# Shaping a minibinder against the copper chaperone PCu(A)C

A leucine in a loop of PCu(A)C, a copper chaperone from Pseudomonadota, sits between two helices of the 92-residue minibinder examined here. All structures and outcomes below are computed, and none comes from experiment.

Target sequence: MAIAGLALTLAACGGTTTSLTVDDATYRAPLTDKSAGVAYFSITSSIQDKIIGLSSPQADRVEMHNSVTSAEGMASMVRLDSVDLPAGKSVIFGPGALHVMVFAPQPIAAGATFPIQIELESGRNETISFAQTLAPGR

Starting binder: GPTPDQRIAQLLQRRLEAAARRIAAAEGAERDADERLDAVADELRRLIRENRSRLADPGHVYASLESLGEYPPPEIVRRIARRLRRRRGFPR

Modelled complex:
């Protein structure tokens, strides 16, 4: 019954739950035929946790990287095996910082989303729909 | 039409691949050609620096170039990509 569906939303109001919030999930397709796509997002876990893996059914490999700036102001990139999620703190994957690299992704139509699966150390697995953007992002 | 980020990334890919072919074709010199690999890496950094203000997402352009060394590429391409990562990185 449609009213029973509204009752399910009330269950979210009444419980103490572990929550994982993802915001601003955007995906940019590869710039060339032989390069990786990139993805950005913000993520907040209600508990201390850790991202230990990324994957997609529509890509060969998905990795986490961080841009590291030297004292001379030059950026370099370092692959990360994991990223800590301190309880209640937003962790930002954005341009020039933490980011996601997506290798050999399947092309998607304009306006479609790109699925990325996030594996957490706590055992939680979430699939997030990343909005494809052609415009400059953060 | 292609975006500035696409155009620059495609230019960088073409330049890297052309340089890799020339280095590979120079038998013997390839094995002693650290200076030539450095020169290619410096050229790619210069092209990024010269076009930096036109790029919407320079990080994506850097990632595109670096990712060429992560697929199963010719070894020379991988060596150039490693130099871009480790020695000085990319201009901000």
């Amino acid at each position: 019954m449609a009213i029973a569906g509204l009752a399910l939303t009330l269950a979210a109001c009444g419980g103490t739950t572990t929550s994982l919030t993802v915001d601003d999930a955007t995906y940019r397709a590869p710039l060339t035929d032989k390069s990786a796509g990139v993805a950005y997002f913000s993520i907040t876990s209600s508990i201390q946790d850790k991202i230990i893996g990324l994957s997609s059914p529509q890509a060969d490999r998905v990795e986490m990287h961080n841009s590291v700036t030297s004292a001379e102001g030059m950026a370099s990139m370092v692959r990360l095996d994991s990223v800590d999620l301190p309880a209640g703190k937003s962790v930002i994957f954005g341009p020039g910082a933490l980011h996601v690299m997506v290798f050999a992704p399947q092309p998607i139509a304009a306006g479609a989303t790109f699925p990325i699966q996030i594996e957490l150390e706590s055992g939680r697995n979430e699939t997030i729909s990343f909005a494809q953007t052609l415009a400059p992002g953060r | 039409g292609p975006t500035p980020d696409q155009r620059i990334a495609q230019l960088l890919q073409r330049r890297l691949e052309a340089a890799a072919r020339r280095i590979a074709a120079a038998e013997g010199a390839e094995r002693d050609a650290d200076e030539r690999l450095d020169a290619v890496a410096d050229e790619l950094r210069r092209l990024i620096r010269e076009n930096r203000s036109r790029l919407a997402d320079p990080g994506h352009v850097y990632a595109s170039l670096e990712s060429l060394g992560e697929y199963p590429p010719p070894e020379i391409v991988r060596r150039i990509a490693r130099r871009l990562r480790r020695r000085r990185g990319f201009p901000r």

That leucine is the target's Leu31. Binder helix 1 follows its loop as far as Lys34, while helix 3 crosses strands bearing the target's Val38, Met77, Met101 and Phe103. Each variant is built on and compared with the reference, the best design so far, initially the starting binder. Substitutions always refer to the binder.

## 1. Q6L/L68V/R92A

Binder Gln6 rests on target Leu31, Leu68 on target Lys34 and Ser35, and Arg92 on target Thr69 and Gly73. The calculation strongly disfavors this variant. Leu6 still meets Leu31, but Val68 only grazes Lys34, Ala92 has no lasting partner, and binder Asp5 and Gln10 lose their loop contacts. Shorter side chains probably cost packing, though no single substitution can be blamed.

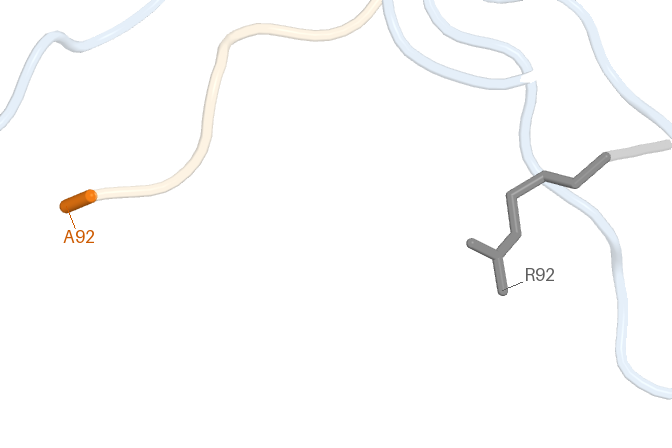
R92A, with the old binder overlaid on the new pose and no target residue near enough to draw; close-ups show old side chains in gray, new ones in orange and target residues in blue. The close-ups each come from a single predicted structure, whose polar contacts are dashed; the discussion ignores those that don't recur across predictions.

## 2. Q13R/A63F

Binder Gln13 hydrogen-bonds to target Thr32 and Asp33, and Ala63 lies against target Met77 and Met101. The pair is computed to be very unfavorable, and no reliable binding mode emerges. A phenyl ring may not fit where a methyl group sat, and arginine may be repelled by target Lys34.

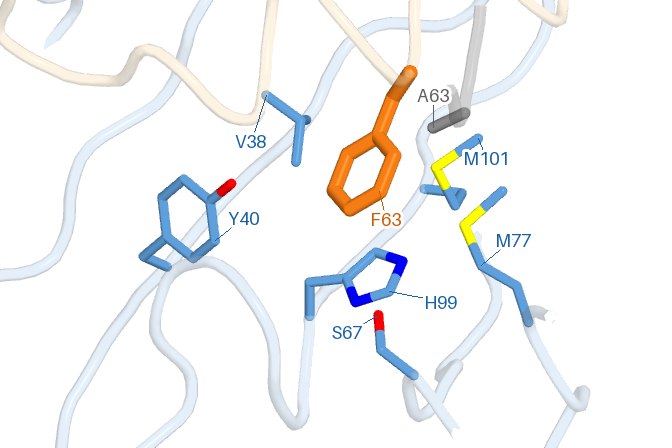
A63F with target Val38, Tyr40, Met77, His99 and Met101.

## 3. A56R/E66H/R92P

Binder Ala56 touches target Pro136, Glu66 touches target Met77, and Arg92 reaches target Thr69 and Gly73. The calculation is essentially indifferent, so the reference stays. Arg56 hydrogen-bonds to the Pro136 backbone, His66 keeps the Met77 contact, and Pro92 has no steady partner. Either the binder's tail contributes little, or gains and losses cancel.

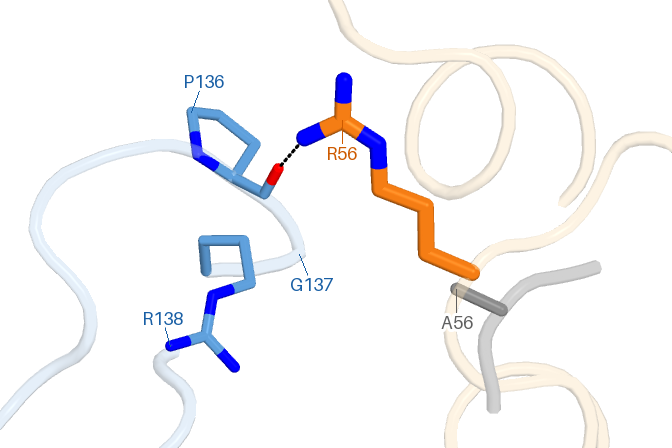
A56R beside target Pro136, Gly137 and Arg138.

## 4. Q13E/R45N

Binder Gln13 bonds to target Thr32 and Asp33, while Arg45 has no regular partner. This variant is disfavored by the calculation. Glu13 keeps the Thr32 bond but loses the one to Asp33, and Asn45 remains unengaged. A likely reason is that glutamate lacks the amide's hydrogen-bond donor and brings negative charge near an aspartate.

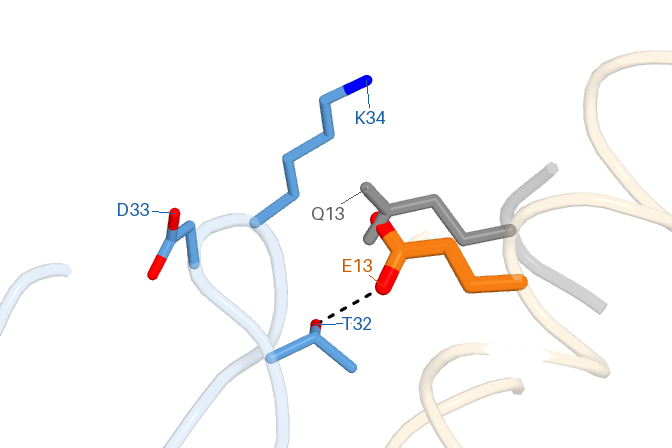
Q13E against target Thr32, Asp33 and Lys34.

## 5. A9T/R88Q

Binder Ala9 sits on target Leu31, and Arg88 brushes target Met74 and Ala75. The pair is computed to be about neutral and is not kept. Thr9 reaches target Thr32 as well as Leu31, Gln88 skims Met74, and binder Gln10 loses its bond to the Leu31 backbone. Position 9 seems to have room for a slightly larger side chain.

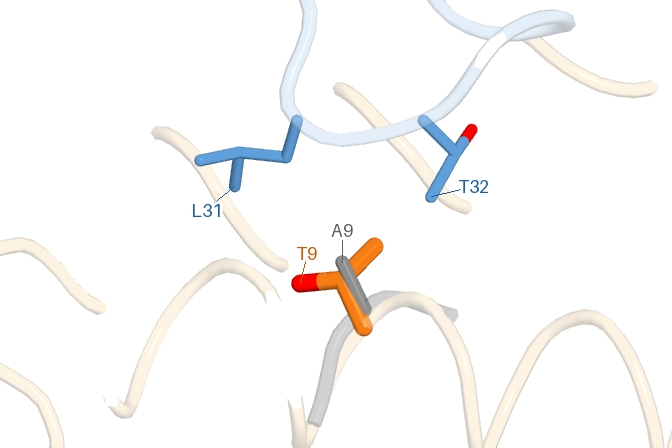
A9T next to target Leu31 and Thr32.

## 6. E17D/P91N

Binder Glu17 forms a salt bridge with target Lys34, and Pro91 makes no steady contact. The result is computed to be unfavorable. Asp17 keeps the bridge and Asn91 finds no partner, but the binder shifts on the target. The shorter acid might pull it out of position, or the tail might loosen without proline; the contacts do not settle it.

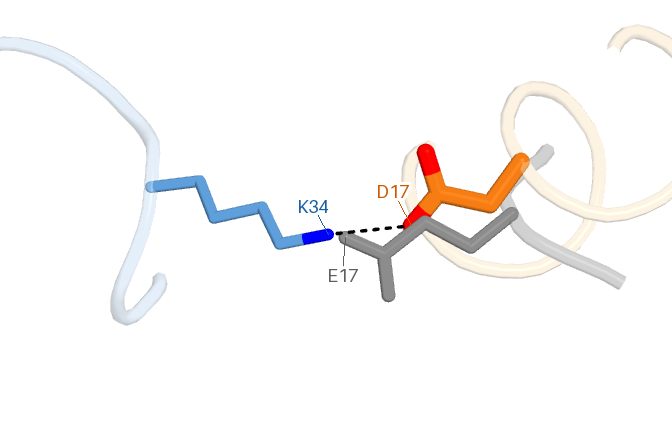
E17D with target Lys34.

## 7. H60Y/V61I/L68Q

Binder His60 nestles among target Arg28, Leu31 and Val38, Val61 grazes Leu31, and Leu68 covers target Lys34 and Ser35. The calculation heavily disfavors the combination and cannot place the binder with confidence. Two larger side chains may crowd the center of the interface, while glutamine gives up nonpolar surface.

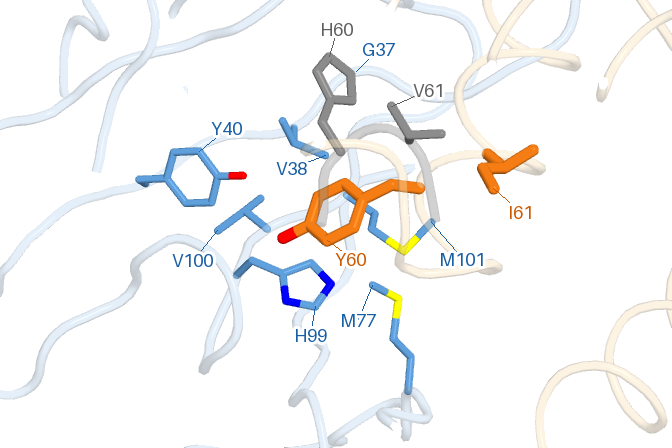
H60Y/V61I overlaid on the earlier pose, with target Val38, Tyr40, Met77, His99 and Met101.

## 8. E66Y/L68K

Binder Glu66 lies on target Met77, and Leu68 on target Lys34 and Ser35. Together the substitutions are computed to be highly unfavorable. Tyr66 spreads across target Met77, Met101 and Phe103, but Lys68 hardly reaches Lys34, the binder shifts, and helix 1 loses several loop contacts. As with valine and glutamine, giving up leucine at 68 may be costly, here with added charge repulsion.

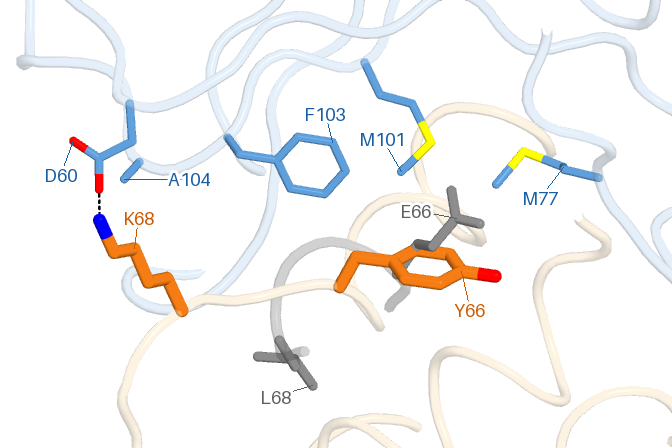
E66Y/L68K, with the old binder overlaid on the new pose, near target Met77, Met101, Phe103 and Ala104.

## 9. R49Y/P74A

Neither binder Arg49, in helix 2, nor Pro74, in helix 3, has a steady target contact. The calculation favors this variant, and it becomes the reference. Tyr49 hydrogen-bonds to the backbone of target Glu72 and lies over Gly73 and Met74, while binder Arg46 also reaches Met74 and Tyr62 gains target Ala75. A flat ring with a hydroxyl suits a stretch offering both exposed backbone and methionine. Tyr49 is thus the likelier cause, though Ala74, still away from the target, could help by altering the helix.

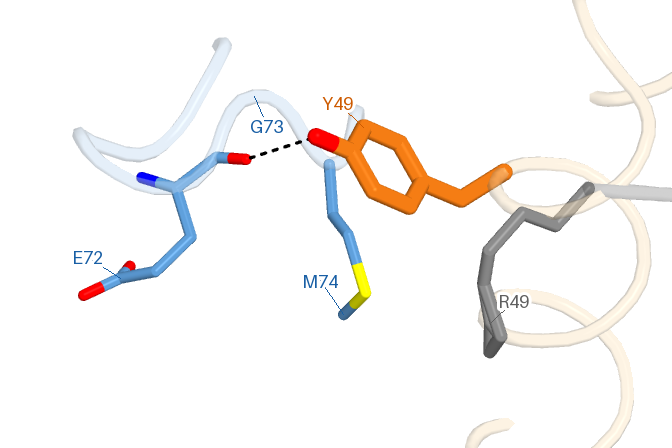
R49Y alongside target Glu72, Gly73 and Met74.

## 10. A56S/A63I

In the new reference, binder Ala56 skims target Gly137 and Ala63 contacts target Met101. This pair is strongly disfavored by the calculation. Ser56 grazes target Pro136, Ile63 meets target Val38 and His99 instead of Met101, and the binder moves, breaking the Tyr49 hydrogen bond. Like phenylalanine, isoleucine is probably too bulky for position 63.

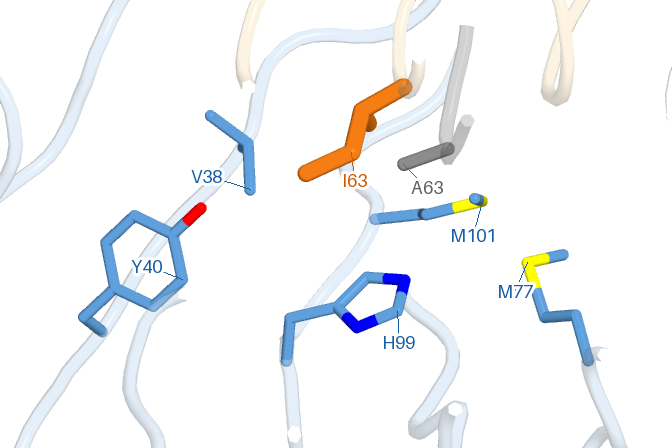
A63I among target Val38, Tyr40, Met77, His99 and Met101.

## 11. I8M/Q10E

Binder Ile8 has no regular target partner, and Gln10 rests on target Thr32. The variant is computed to be very unfavorable. Met8 stays off the target and Glu10 still meets Thr32, yet binder Tyr49 loses its hydrogen bond and Ser67 leaves target Phe103. The local contacts do not explain so large a drop; negative charge near target Asp33 or disturbed packing within the binder might.

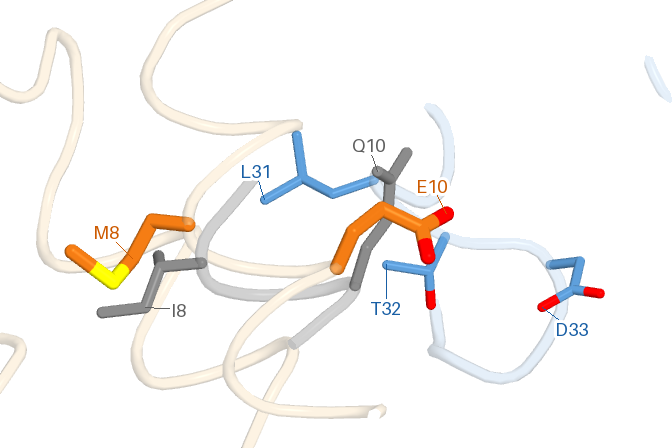
I8M/Q10E with target Leu31, Thr32 and Asp33.

## 12. Y62K/E70S/Y71W

Binder Tyr62 covers target Ala75 and Met77, Glu70 pairs with target Arg61 despite lying near target Glu63, and Tyr71 has no steady partner in this reference. The calculation disfavors the set by a wide margin, leaving the binder's placement uncertain. Removing both an aromatic contact and a salt bridge could account for that, as could tryptophan's bulk.

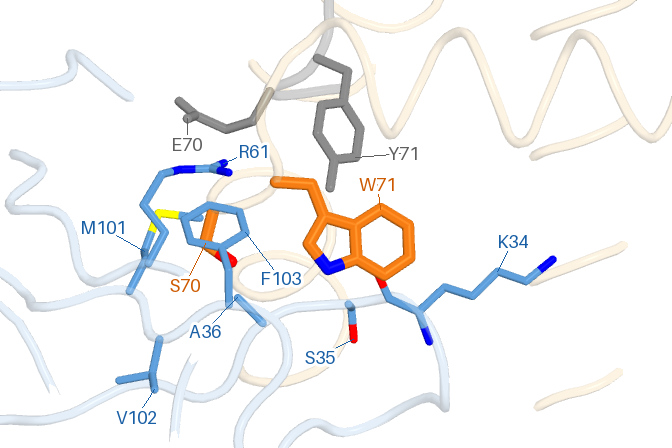
E70S/Y71W overlaid on the earlier pose, near target Lys34, Ser35, Arg61, Met101 and Phe103.

## 13. Y62F/E66Q

Binder Tyr62 touches target Ala75 and Met77, and Glu66 spans target Met77 and Met101. Although chemically modest, the pair is computed to be highly unfavorable. Phe62 retains only Ala75 and Gln66 only Met77, while binder Arg46 and Tyr49 lose target Met74. Since histidine at 66 was tolerated in an earlier background, the missing hydroxyl at 62 is a reasonable suspect, though it shows no hydrogen bond to the target.

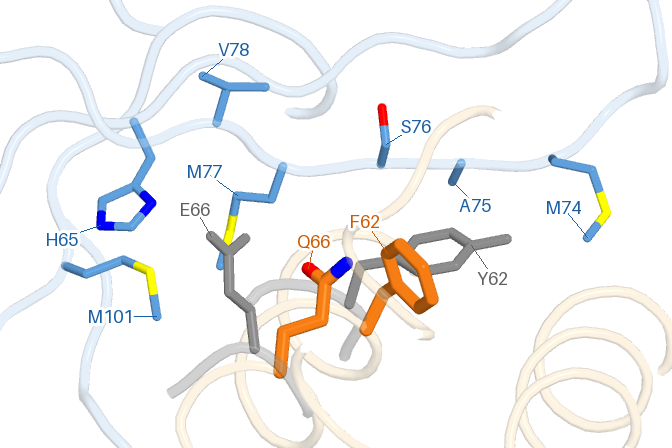
Y62F/E66Q with target His65, Met74, Ala75, Met77 and Met101.

## 14. Q13S/S64I

Binder Gln13 bonds to target Thr32, Asp33 and the Lys34 backbone, while Ser64 lightly touches target Leu31, Ser35 and Ala36. The variant is sharply disfavored by the calculation, with no dependable model of the complex. Serine is probably too short to replace glutamine's bonds, and isoleucine may push the loop away.

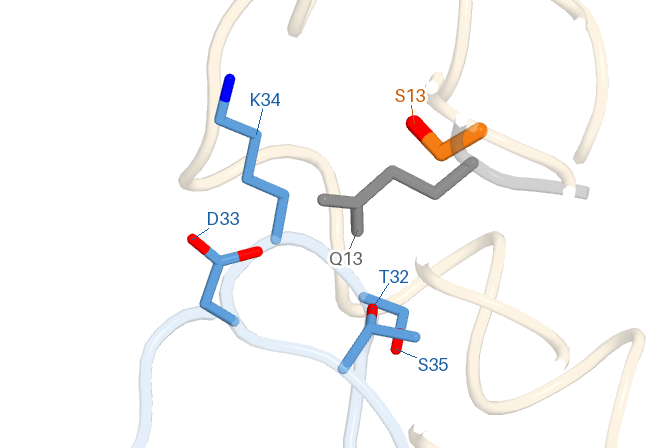
Q13S overlaid on the earlier pose, beside target Thr32, Asp33, Lys34 and Ser35.

## 15. D42E/P72Y/P73R

Binder Asp42, Pro72 and Pro73 all lack steady target contacts. This combination is computed to be favorable and is carried forward as the reference. Glu42 just reaches target Met74, Tyr72 grazes target Lys34, and Arg73 has no partner. Binder Arg45 now lies on Met74 and bonds to the target's Ala75 backbone, although Glu17 loses its salt bridge. The benefit may be indirect, with proline removal or the longer acid letting helix 2 settle against the target.

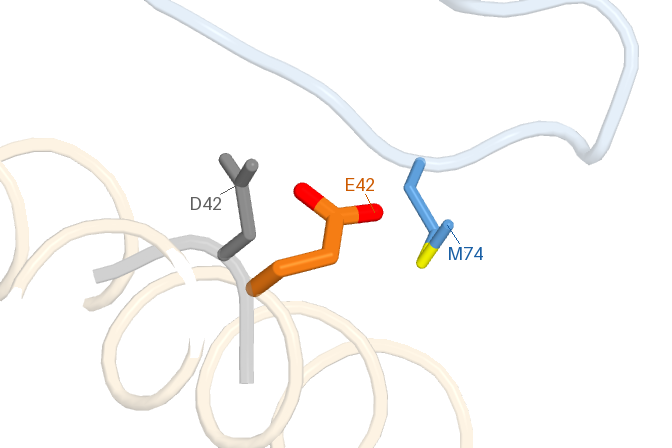
D42E near target Met74.

## 16. R46W/S67L

Binder Arg46 rests on target Met74, and Ser67 touches target Ser35, Ala36 and Phe103 while hydrogen-bonding to the Ala36 backbone. The calculation strongly disfavors the pair. Trp46 and Leu67 keep the same neighbors, but that bond disappears. Leucine probably leaves a backbone polar group covered and unpaired, though tryptophan may share the cost.

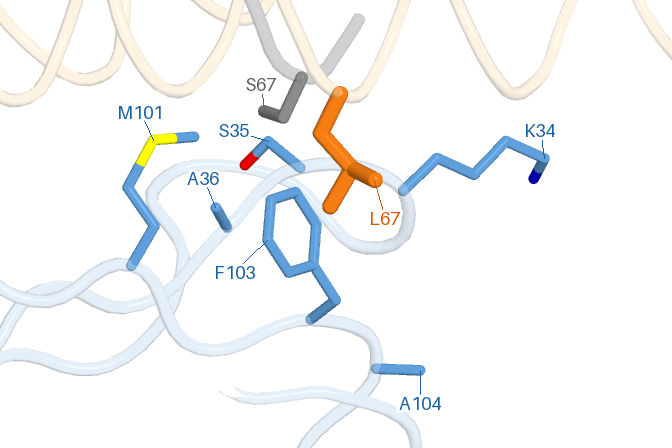
S67L with target Ser35, Ala36, Met101 and Phe103.

## 17. Q10R/R45E/A63D

Binder Gln10 brushes target Leu31 and Thr32, Arg45 engages target Met74 and the Ala75 backbone, and Ala63 contacts target Met101. The outcome is computed to be very unfavorable. Arg10 and Glu45 largely preserve those contacts, but Asp63 turns to target Val38 and His99, bonding to Tyr40, and binder Tyr49 loses its grip. Aspartate, like the earlier replacements at 63, is larger than alanine, and burying its charge probably costs more than one bond repays.

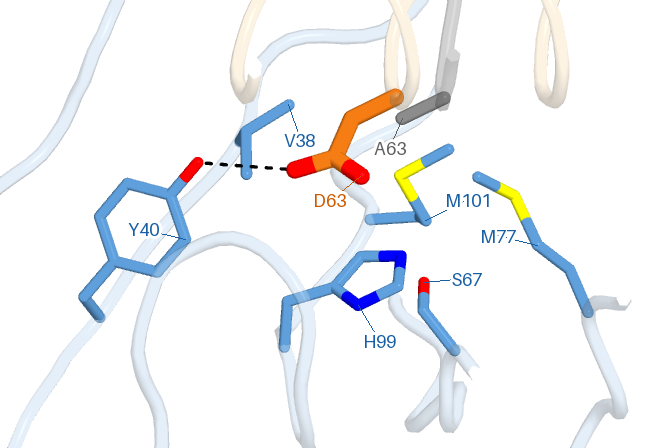
A63D among target Val38, Tyr40, Met77, His99 and Met101.

## What this target wants from a binder

The best design is variant 15, which carries D42E/R49Y/P72Y/P73R/P74A. The calculation strongly favors it over the start and models its interface with confidence.

Final binder: GPTPDQRIAQLLQRRLEAAARRIAAAEGAERDADERLDAVAEELRRLIYENRSRLADPGHVYASLESLGEYYRAEIVRRIARRLRRRRGFPR

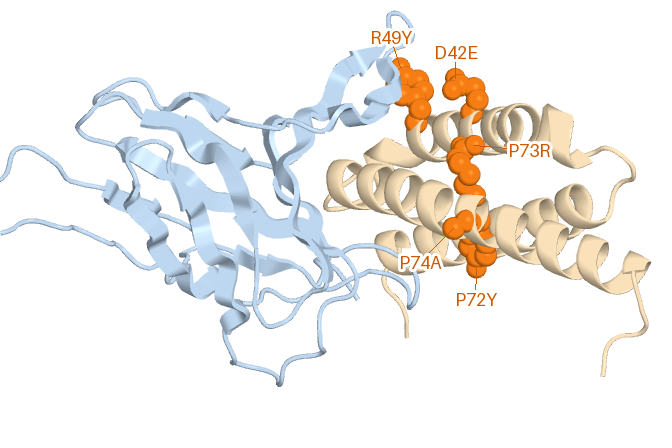
The final complex, with the target pale blue, the binder pale orange and side chains that differ from the start as orange spheres.

The predictions favor keeping the core and extending its edge, although no substitution was tested alone. Along the target's Leu31 loop, they favor glutamine at binder position 13 for its hydrogen bonds, a small side chain at 9, and leucine at 68 against target Lys34 and Ser35. Serine at 67 supplies a hydroxyl for the target's Ala36 backbone.

Over the strands, the preferred designs keep binder His60 among target Arg28, Leu31 and Val38, a small Ala63 against target Met101, and Tyr62 on target Ala75. Binder Asp57 and Glu70 pair with target Arg28 and Arg61, though Asp57 was never varied.

Both predicted gains come with helix 2 engaging the target from Glu72 to Ala75. Binder Tyr49, Arg45 and Arg46 offer nonpolar surface to target Met74, and the first two add hydrogen bonds to the target's backbone. Both gains also remove prolines from helix 3.

The calculations argue against bulk or charge at binder position 63, large nonpolar residues at 64 and 67, and replacing Gln13, Tyr62 or Leu68. Extra contacts from one side chain are a poor guide when the binder loses others to accommodate them.